A helical surface that mixes exposed hydrophobic side chains with acids and bases poses two chemical problems at once: a binder has to cover the nonpolar groups, and it has to compensate the polar ones for any water it displaces. The target here, a bacterial anti-sigma factor, presents such a surface to an antibody Fv.

Target sequence: MKQTDEITIKLGKDEALVLFEFLSRINDKDSKEIFEDQAEQKTLWILEGQLEKQLVEPFKPDYKDIIKEARNKIRDEE

Starting antibody: VH: QVQLVQSGAEVKKPGASVKVSCKGSGYHLMRGAMHWVRQAPGQRLEWIGEIVGYNGDTKYNQKFKGRVTLTVDISASTAYMELSSLRSEDTAVYYCARYHFIVYKGEVIWIWGQGTLVTVSS VL: DVVMTQSPLSLPVTPGEPASISCRSSQSVVEGDPLNILNWYLQKPGQSPQLLIYGISIRASGVPDRFSGSGSGTDFTLKISRVEAEDVGVYYCMQLRDSVLTFGQGTKVEIK

Here is the predicted structure of the unmutated complex.
């Protein structure tokens, strides 16, 4: 678990919420067809874990409205 | 279905060490964190520490610091708690517990192992 | 350090009647803070603890509507609107604060 180099990525809150929901879903599927190899799968587990430690919104009673609004803000207009 | 299955009961003498295992299934151990908690007879639940799956970071209750070591073996899907220099007051049921956050389903599950009785007899 | 205090420690109940358990924390809880969460557990005889309520007021999956949580700041309450025989056991409040779990003393609920 040692790290020699790190990079920092900045996401808006809405982007982080949508990404976290996506990672939660895809990591539950455990589908090997999506991944070139297990390194990709492990990278997604790491990213999910980092987001899980930082996001508060899933614990709020109105989370469904929060995520719906976040998705609306990110999607391109029609 | 997420499950945590712990190793069997142990009887130890004062001064010995014990290593309790907690095997996870239905999820990958790199996801989330594992907590360890104990309950002495007739006492409240007492937190021992936490180990984070993806980076191995640990945090310990100061009461046990220096005597407890938490580890994970990712390839075996197993977390371990080792407690050294055992005393009679360490007699307790030891639990592993995992917070499981299924955000896309809107569900939060706190999964506990079945517990491991450790008896320290003088 | 967080100190959690429950009252009462023993709660004999008659089936069909309401029950209420109080929990006070030495450190305030802010709703929606994943680093500072207030939960309630039921430990039935011979079993490991089961989550009832997380985040002060959110019922865990599969928990009956008769269980509800409320409170703010340092004072929290678990209510059972109509106690059933299967509700016997020890109830614990727990605060998760900066990865540390702190439990109350427990409240033993039993049929009188």
């Amino acid at each position: 678990m040692k790290q020699t180099d790190e990079i920092t990525i900045k996401l808006g809150k809405d982007e982080a919420l949508v990404l976290f929901e996506f990672l939660s879903r895809i990591n539950d599927k455990d589908s090997k067809e999506i991944f070139e190899d297990q390194a990709e799968q492990k990278t997604l587990w790491i990213l999910e874990g980092q987001l899980e430690k930082q996001l508060v919104e899933p614990f709020k009673p109105d989370y469904k409205d929060i995520i719906k609004e976040a998705r609306n803000k990110i999607r391109d207009e029609e | 279905q997420v499950q945590l299955v712990q190793s069997g009961a142990e009887v130890k003498k004062p001064g010995a060490s014990v290593k309790v295992s907690c095997k996870g299934s239905g999820y990958h151990l790199m996801r989330g964190a594992m907590h360890w908690v104990r309950q002495a007879p007739g006492q409240r639940l007492e937190w021992i520490g936490e180990i984070v799956g993806y980076n191995g970071d640990t945090k310990y209750n100061q009461k046990f610091k220096g005597r407890v070591t938490l580890t994970v073996d990712i390839s075996a899907s197993t977390a371990y708690m080792e407690l050294s220099s055992l005393r009679s007051e360490d007699t307790a049921v030891y639990y592993c517990a995992r917070y499981h956050f299924i955000v896309y389903k809107g569900e939060v599950i706190w999964i506990w192992g079945q517990g491991t009785l450790v008896t320290v007899s003088s | 350090d967080v100190v959690m205090t429950q009252s009462p420690l023993s709660l004999p109940v008659t089936p069909g009647e309401p029950a209420s358990i109080s929990c006070r924390s030495s450190q305030s809880v802010v709703e929606g803070d994943p680093l500072n969460i207030l939960n309630w557990y039921l430990q039935k005889p011979g079993q490991s603890p089961q989550l009832l309520i997380y985040g002060i007021s959110i019922r865990a999956s599969g928990v009956p509507d008769r269980f509800s949580g409320s409170g703010s700041g340092t004072d929290f309450t678990l209510k059972i609107s109509r106690v059933e025989a299967e509700d016997v056991g020890v109830y614990y409040c727990m605060q998760l604060r900066d990865s540390v779990l702190t439990f109350g003393q427990g409240t033993k609920v039993e049929i009188k």

All structures and effects on binding described here are computed rather than measured. Antibody residues carry the prefix H: for the heavy chain or L: for the light chain, and target residues carry none. Numbering runs sequentially along each chain and follows no antibody convention. Each candidate makes one replacement in the running best, which at first is the starting antibody.

The first candidate carries H:H28L in CDR-H1, where the histidine rests against the target's Trp45. Predicted affinity diminishes, and the histidine stays. Leucine finds no stable partner. Instead H:Tyr27 engages Asn27, Trp45 and Glu48, while H:Arg31 loses its hold on Asn27 and Asp28. The histidine therefore seems to help position its neighbours in the loop.

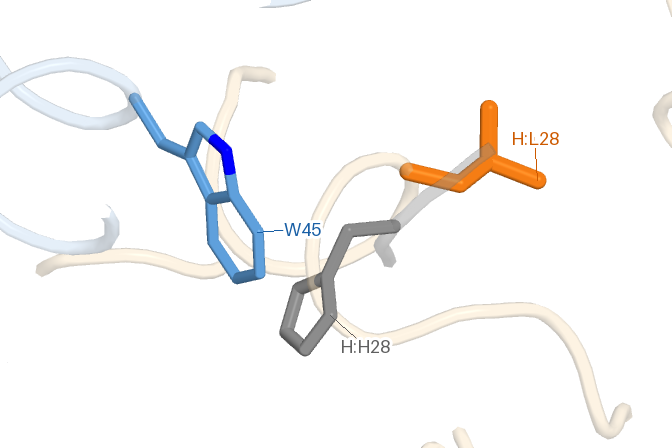
H:H28L beside Trp45, with the old side chain in gray, the new one in orange and the target in blue. Each close-up shows one of several predicted models, with close polar atoms joined by dashes; the description keeps to bonds found in a majority of the models.

In CDR-H3, H:F101V replaces a phenylalanine that touches Phe20 and Pro58. Following this replacement, the antibody is predicted to bind much more strongly, and the candidate becomes the running best. Valine keeps both contacts, adds Glu52 and Phe59, and hydrogen-bonds to Glu52 through its backbone. L:Glu31 also reaches Lys60, and L:Leu35 meets Lys53 and Val56. The smaller side chain probably lets both chains settle closer to the target.

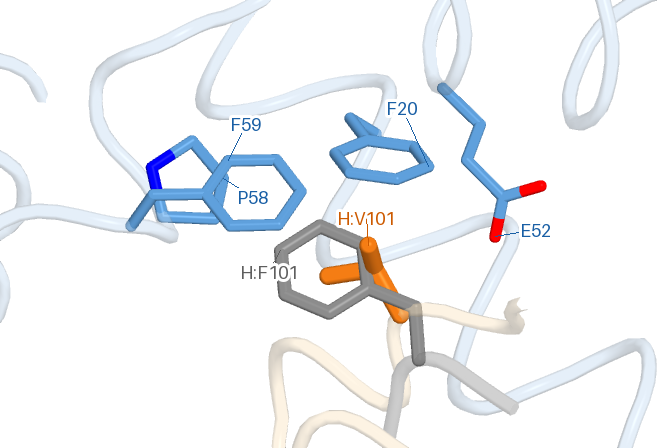
H:F101V with the target's Phe20, Glu52, Pro58 and Phe59.

H:H28Y returns to the histidine on Trp45, this time with a larger aromatic ring. Modelled engagement fades sharply, and the replacement is dropped. Like leucine, tyrosine makes no lasting contact, and H:Tyr27 again gains partners as H:Arg31 loses them. Neither hydrophobicity nor aromaticity alone appears to reproduce the fit of the compact, polar histidine.

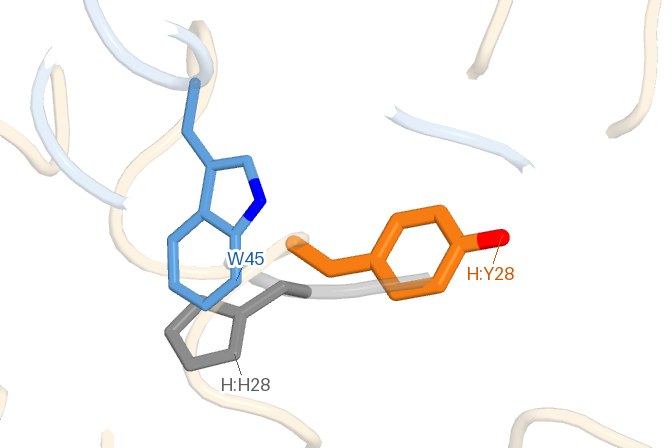
H:H28Y next to the target's Trp45.

In CDR-L1, L:E31F removes a glutamate that lies against Lys60 and forms a salt bridge with it. Predicted affinity improves, making this the running best. Phenylalanine still touches Lys60 and also covers Val56 and Phe59, although L:Leu35 leaves Lys53. An exposed salt bridge often yields little because water competes for both charges, so burying nonpolar surface is plausibly the better exchange.

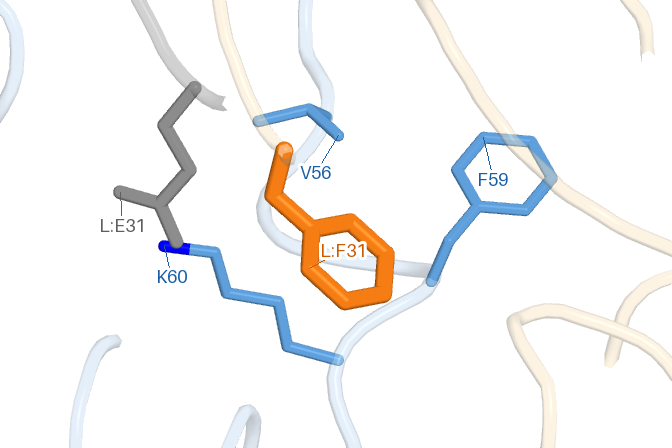
L:E31F with Val56, Phe59 and Lys60 of the target.

H:H100R replaces a CDR-H3 histidine that hydrogen-bonds to Glu52. The antibody is expected to bind about as strongly as before, so the running best is unchanged. Arginine gives up Glu52 and forms a salt bridge with Asp28. One polar interaction apparently pays for the loss of the other.

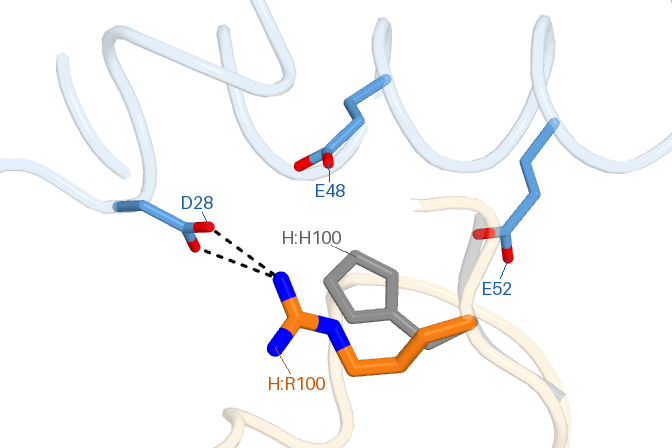
H:H100R with the target's Asp28, Glu48 and Glu52.

In CDR-L2, L:I58Y alters an isoleucine that contacts Phe59, Lys60 and Pro61. Computed engagement falls steeply, and isoleucine is kept. Tyrosine retains only Pro61, while H:Val101 loses Pro58 and L:Phe31 loses Phe59. The spread of these losses suggests that the bulky ring disturbs how several loops sit on this patch.

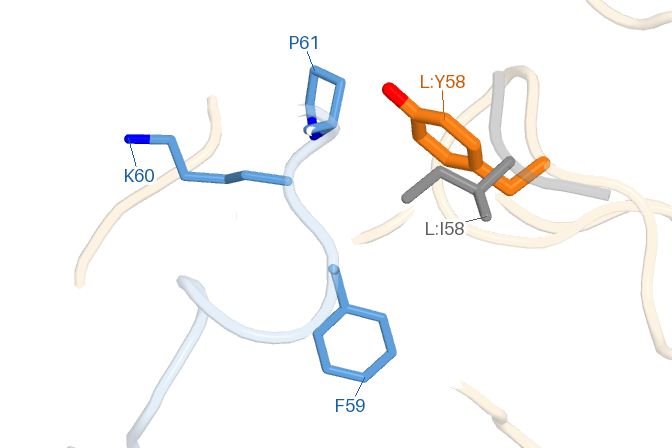
L:I58Y alongside Phe59, Lys60 and Pro61 of the target.

H:M30I puts a branched side chain in place of the CDR-H1 methionine that spans Lys42, Trp45 and Ile46. Predicted affinity is essentially retained, and the replacement is not carried forward. Isoleucine holds Trp45 and Ile46 but misses Lys42. H:Arg31 loses its packing against Asn27 and its salt bridge to Asp28, but H:Lys105 now pairs with that aspartate, which may compensate.

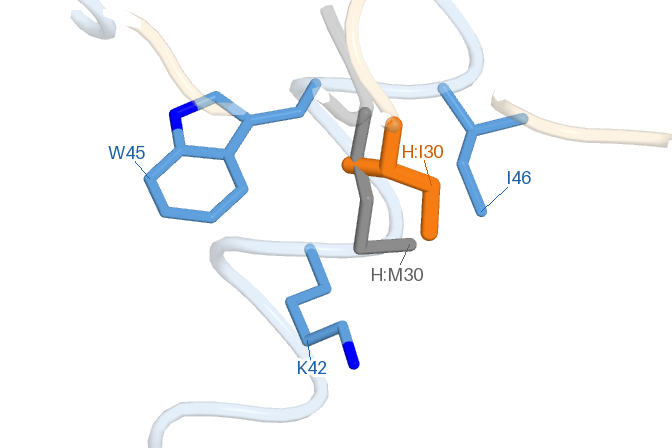
H:M30I with the target's Lys42, Trp45 and Ile46.

H:V103A trims a CDR-H3 valine that touches Phe20, Glu21, Pro58 and Tyr63 and whose backbone hydrogen-bonds to Ser24. With alanine, the antibody is predicted to bind more strongly, and this becomes the running best. Alanine keeps Phe20, Glu21 and the backbone bond, while giving up Pro58 and Tyr63. The contacts alone do not explain the gain, though relief of crowding is one possibility.

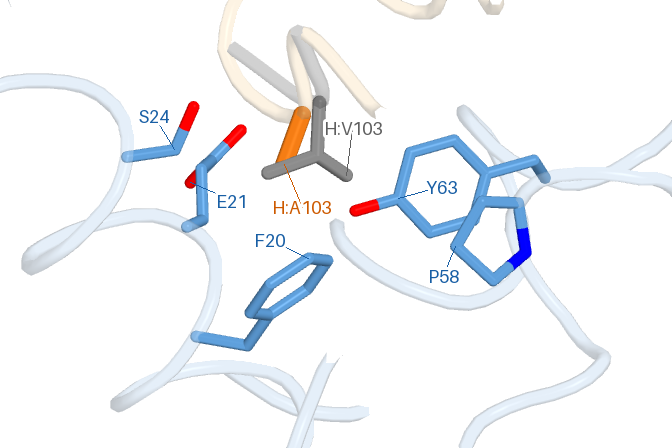
H:V103A among the target's Phe20, Glu21, Ser24, Pro58 and Tyr63.

H:G32R adds a long cationic side chain where a CDR-H1 glycine only grazes Gly49 and Glu52. Modelled engagement weakens, so glycine remains. Arginine forms salt bridges with Glu48 and Glu52, and H:Tyr54 gains a hydrogen bond to Gln50. However, H:Val52 loses Lys53, H:Tyr54 loses Gly49, and H:His100 no longer bonds to Glu52. Making room for arginine seems to cost more than its charge pairs return.

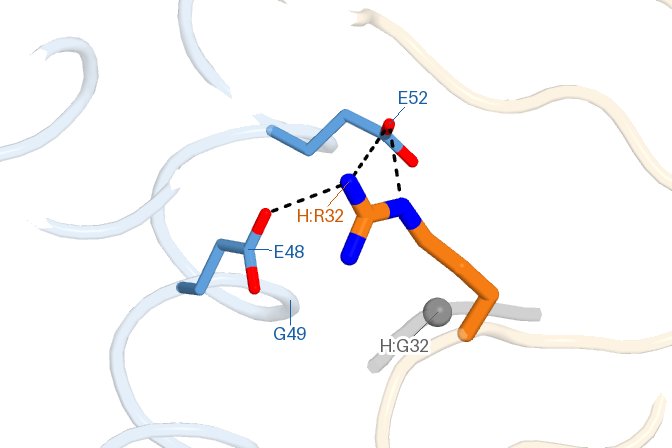
H:G32R with Glu48, Gly49 and Glu52 of the target.

L:G32R makes the same chemical change in CDR-L1, at a glycine that just brushes Val56. Predicted affinity holds level, and the running best stands. Arginine likewise makes only glancing contact with Val56, so its side chain probably stays mostly in solvent.

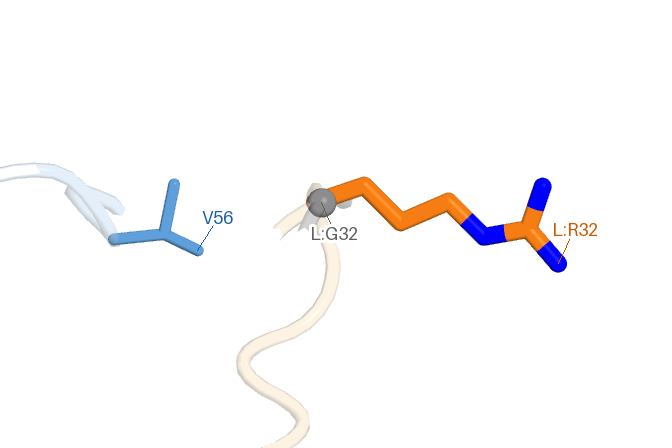
L:G32R near the target's Val56.

H:H100Y places tyrosine at the histidine that hydrogen-bonds to Glu52. This candidate is expected to bind more weakly and is set aside. Tyrosine hardly reaches Glu52, and the bond disappears. Arginine at this position also loses that bond but gains a salt bridge, which suggests that what matters is having some polar link to a target carboxylate.

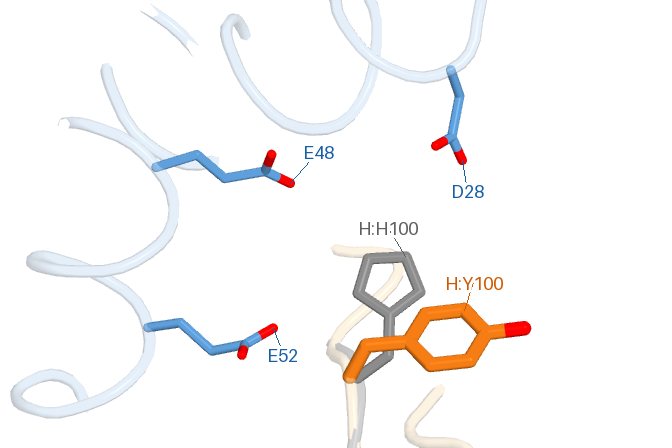
H:H100Y with Asp28, Glu48 and Glu52 of the target.

H:Y104K replaces a CDR-H3 tyrosine that lies across Ser24, Arg25 and Asp28 and hydrogen-bonds to the aspartate. Computed engagement fades greatly, and tyrosine stays. Lysine makes no persistent contact despite the nearby acid. H:Val108 gains Pro58, but H:Val101 loses Phe59 and H:Ala103 loses Phe20. A flexible cation apparently cannot stand in for a broad ring with a well-placed hydroxyl.

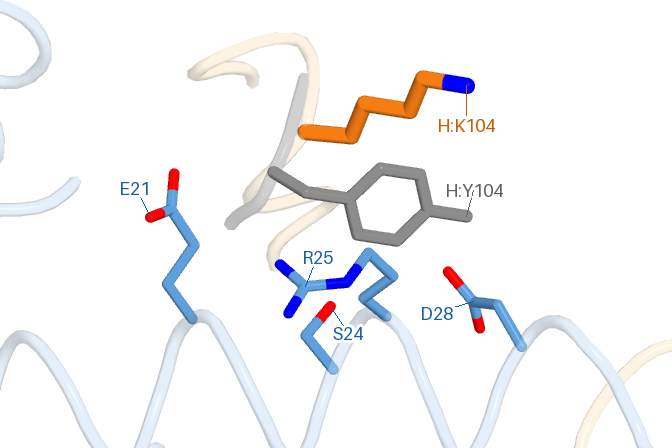
H:Y104K with the target's Glu21, Ser24, Arg25 and Asp28.

L:I37V removes one carbon from a CDR-L1 isoleucine that leans on Phe59. Predicted affinity is about the same, and the running best keeps isoleucine. Valine still reaches Phe59, while H:Val101 loses that residue and H:Val108 picks up Pro58. The hydrophobic cluster seems able to absorb a small change by repacking.

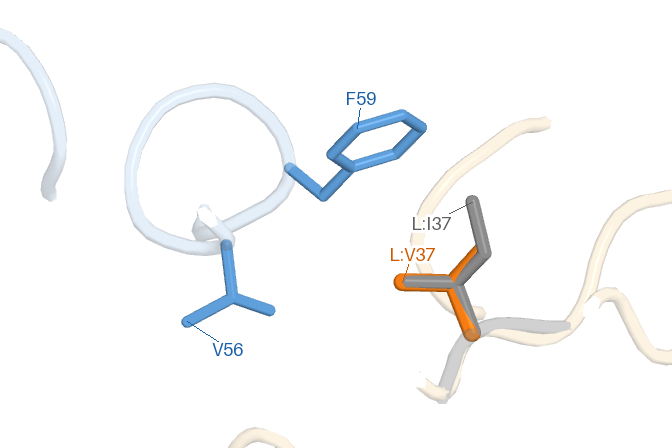
L:I37V beside Val56 and Phe59 of the target.

L:I37R exchanges the same isoleucine on Phe59 for a longer, charged residue. The antibody is now predicted to bind more weakly, and the candidate is dropped. Arginine maintains contact with Phe59, but L:Phe31 loses Val56, and L:Leu35 loses both Val56 and Phe59. Unlike valine, it probably unsettles the nonpolar packing of the surrounding loop.

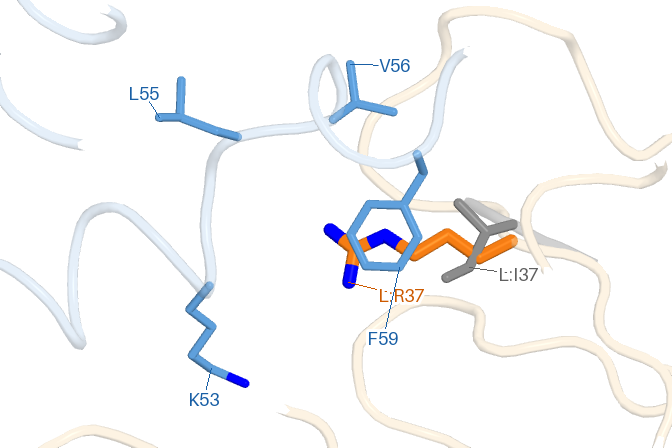
L:I37R with the target's Lys53, Leu55, Val56 and Phe59.

H:Y99T shortens a CDR-H3 tyrosine that contacts Glu52 and Phe59 and hydrogen-bonds to the Glu52 backbone. Modelled engagement drops sharply, so tyrosine is retained. Threonine touches only Phe59, and the neighbouring H:His100 also loses its bond to Glu52. The reach of tyrosine appears to secure both links to this part of the helix.

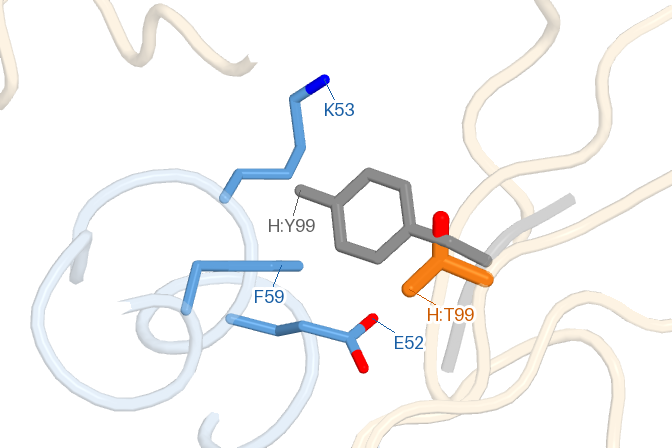
H:Y99T with Glu52, Lys53 and Phe59 of the target.

L:I58E introduces an acid at the CDR-L2 isoleucine, which in the present running best touches Lys60 and Pro61. Predicted affinity is roughly unchanged, and the replacement is not adopted. Glutamate contacts only Pro61 and forms no salt bridge with Lys60. Since tyrosine here also keeps only Pro61, its penalty more likely reflects its bulk and its effect on other loops than the lost lysine contact.

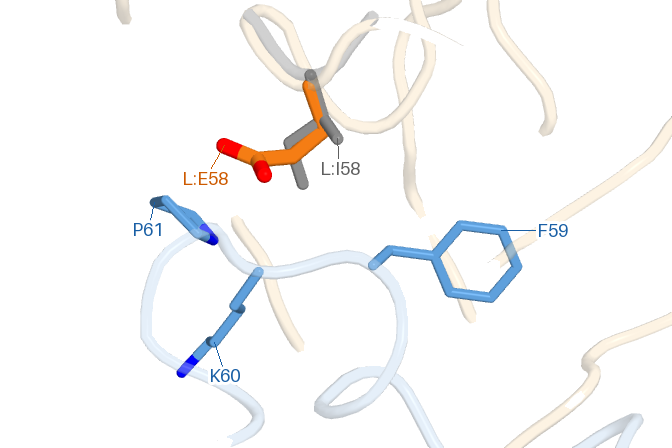
L:I58E alongside the target's Phe59, Lys60 and Pro61.

H:Y104E puts an acid in place of the tyrosine that covers Ser24, Arg25 and Asp28. This candidate is expected to bind more weakly and is not kept. Glutamate only skims Glu21 and Arg25, and the hydrogen bond to Asp28 is gone. H:Val101 loses Phe59 but gains a backbone bond to Ser24, and H:Val108 reaches Pro58. The new bond may soften the loss relative to lysine, but neither charge appears to replace the ring.

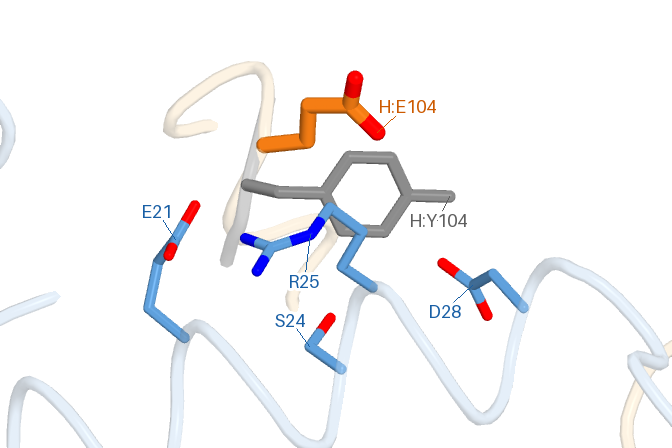
H:Y104E with Glu21, Ser24, Arg25 and Asp28 of the target.

The best design overall combines H:F101V, L:E31F and H:V103A. It is predicted to bind far more strongly than the starting antibody, and its interface is modelled with confidence.

Final antibody: VH: QVQLVQSGAEVKKPGASVKVSCKGSGYHLMRGAMHWVRQAPGQRLEWIGEIVGYNGDTKYNQKFKGRVTLTVDISASTAYMELSSLRSEDTAVYYCARYHVIAYKGEVIWIWGQGTLVTVSS VL: DVVMTQSPLSLPVTPGEPASISCRSSQSVVFGDPLNILNWYLQKPGQSPQLLIYGISIRASGVPDRFSGSGSGTDFTLKISRVEAEDVGVYYCMQLRDSVLTFGQGTKVEIK

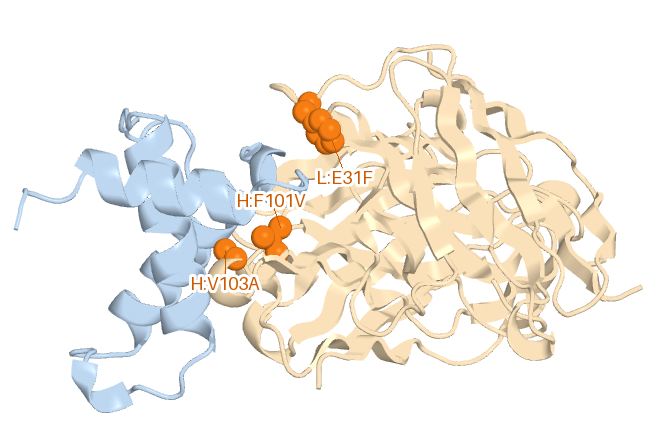
The final complex, with the target in pale blue, the antibody in pale orange and the side chains that differ from the start as orange spheres.

The predictions favor a CDR-H3 that pairs large anchors with small neighbours. Tyrosines at H:99 and H:104 provide packing and hydrogen bonds at Glu52 and Asp28, respectively. Valine at H:101 and alanine at H:103 fit against Phe20 while their backbones bond to the target, and H:100 does best with a side chain that engages a carboxylate. In the light chain, the preference is for nonpolar cover over the Val56 and Phe59 patch, with phenylalanine at L:31 and a compact aliphatic residue at L:37. Around Trp45, it is for histidine at H:28 and a hydrophobic residue at H:30.

The predictions disfavor removing either anchoring tyrosine, placing tyrosine at H:28, H:100 or L:58, and forcing arginine into H:32 or L:37. On this surface, a side chain that leaves its neighbours well seated is generally expected to do more than one that adds a charge pair at their expense.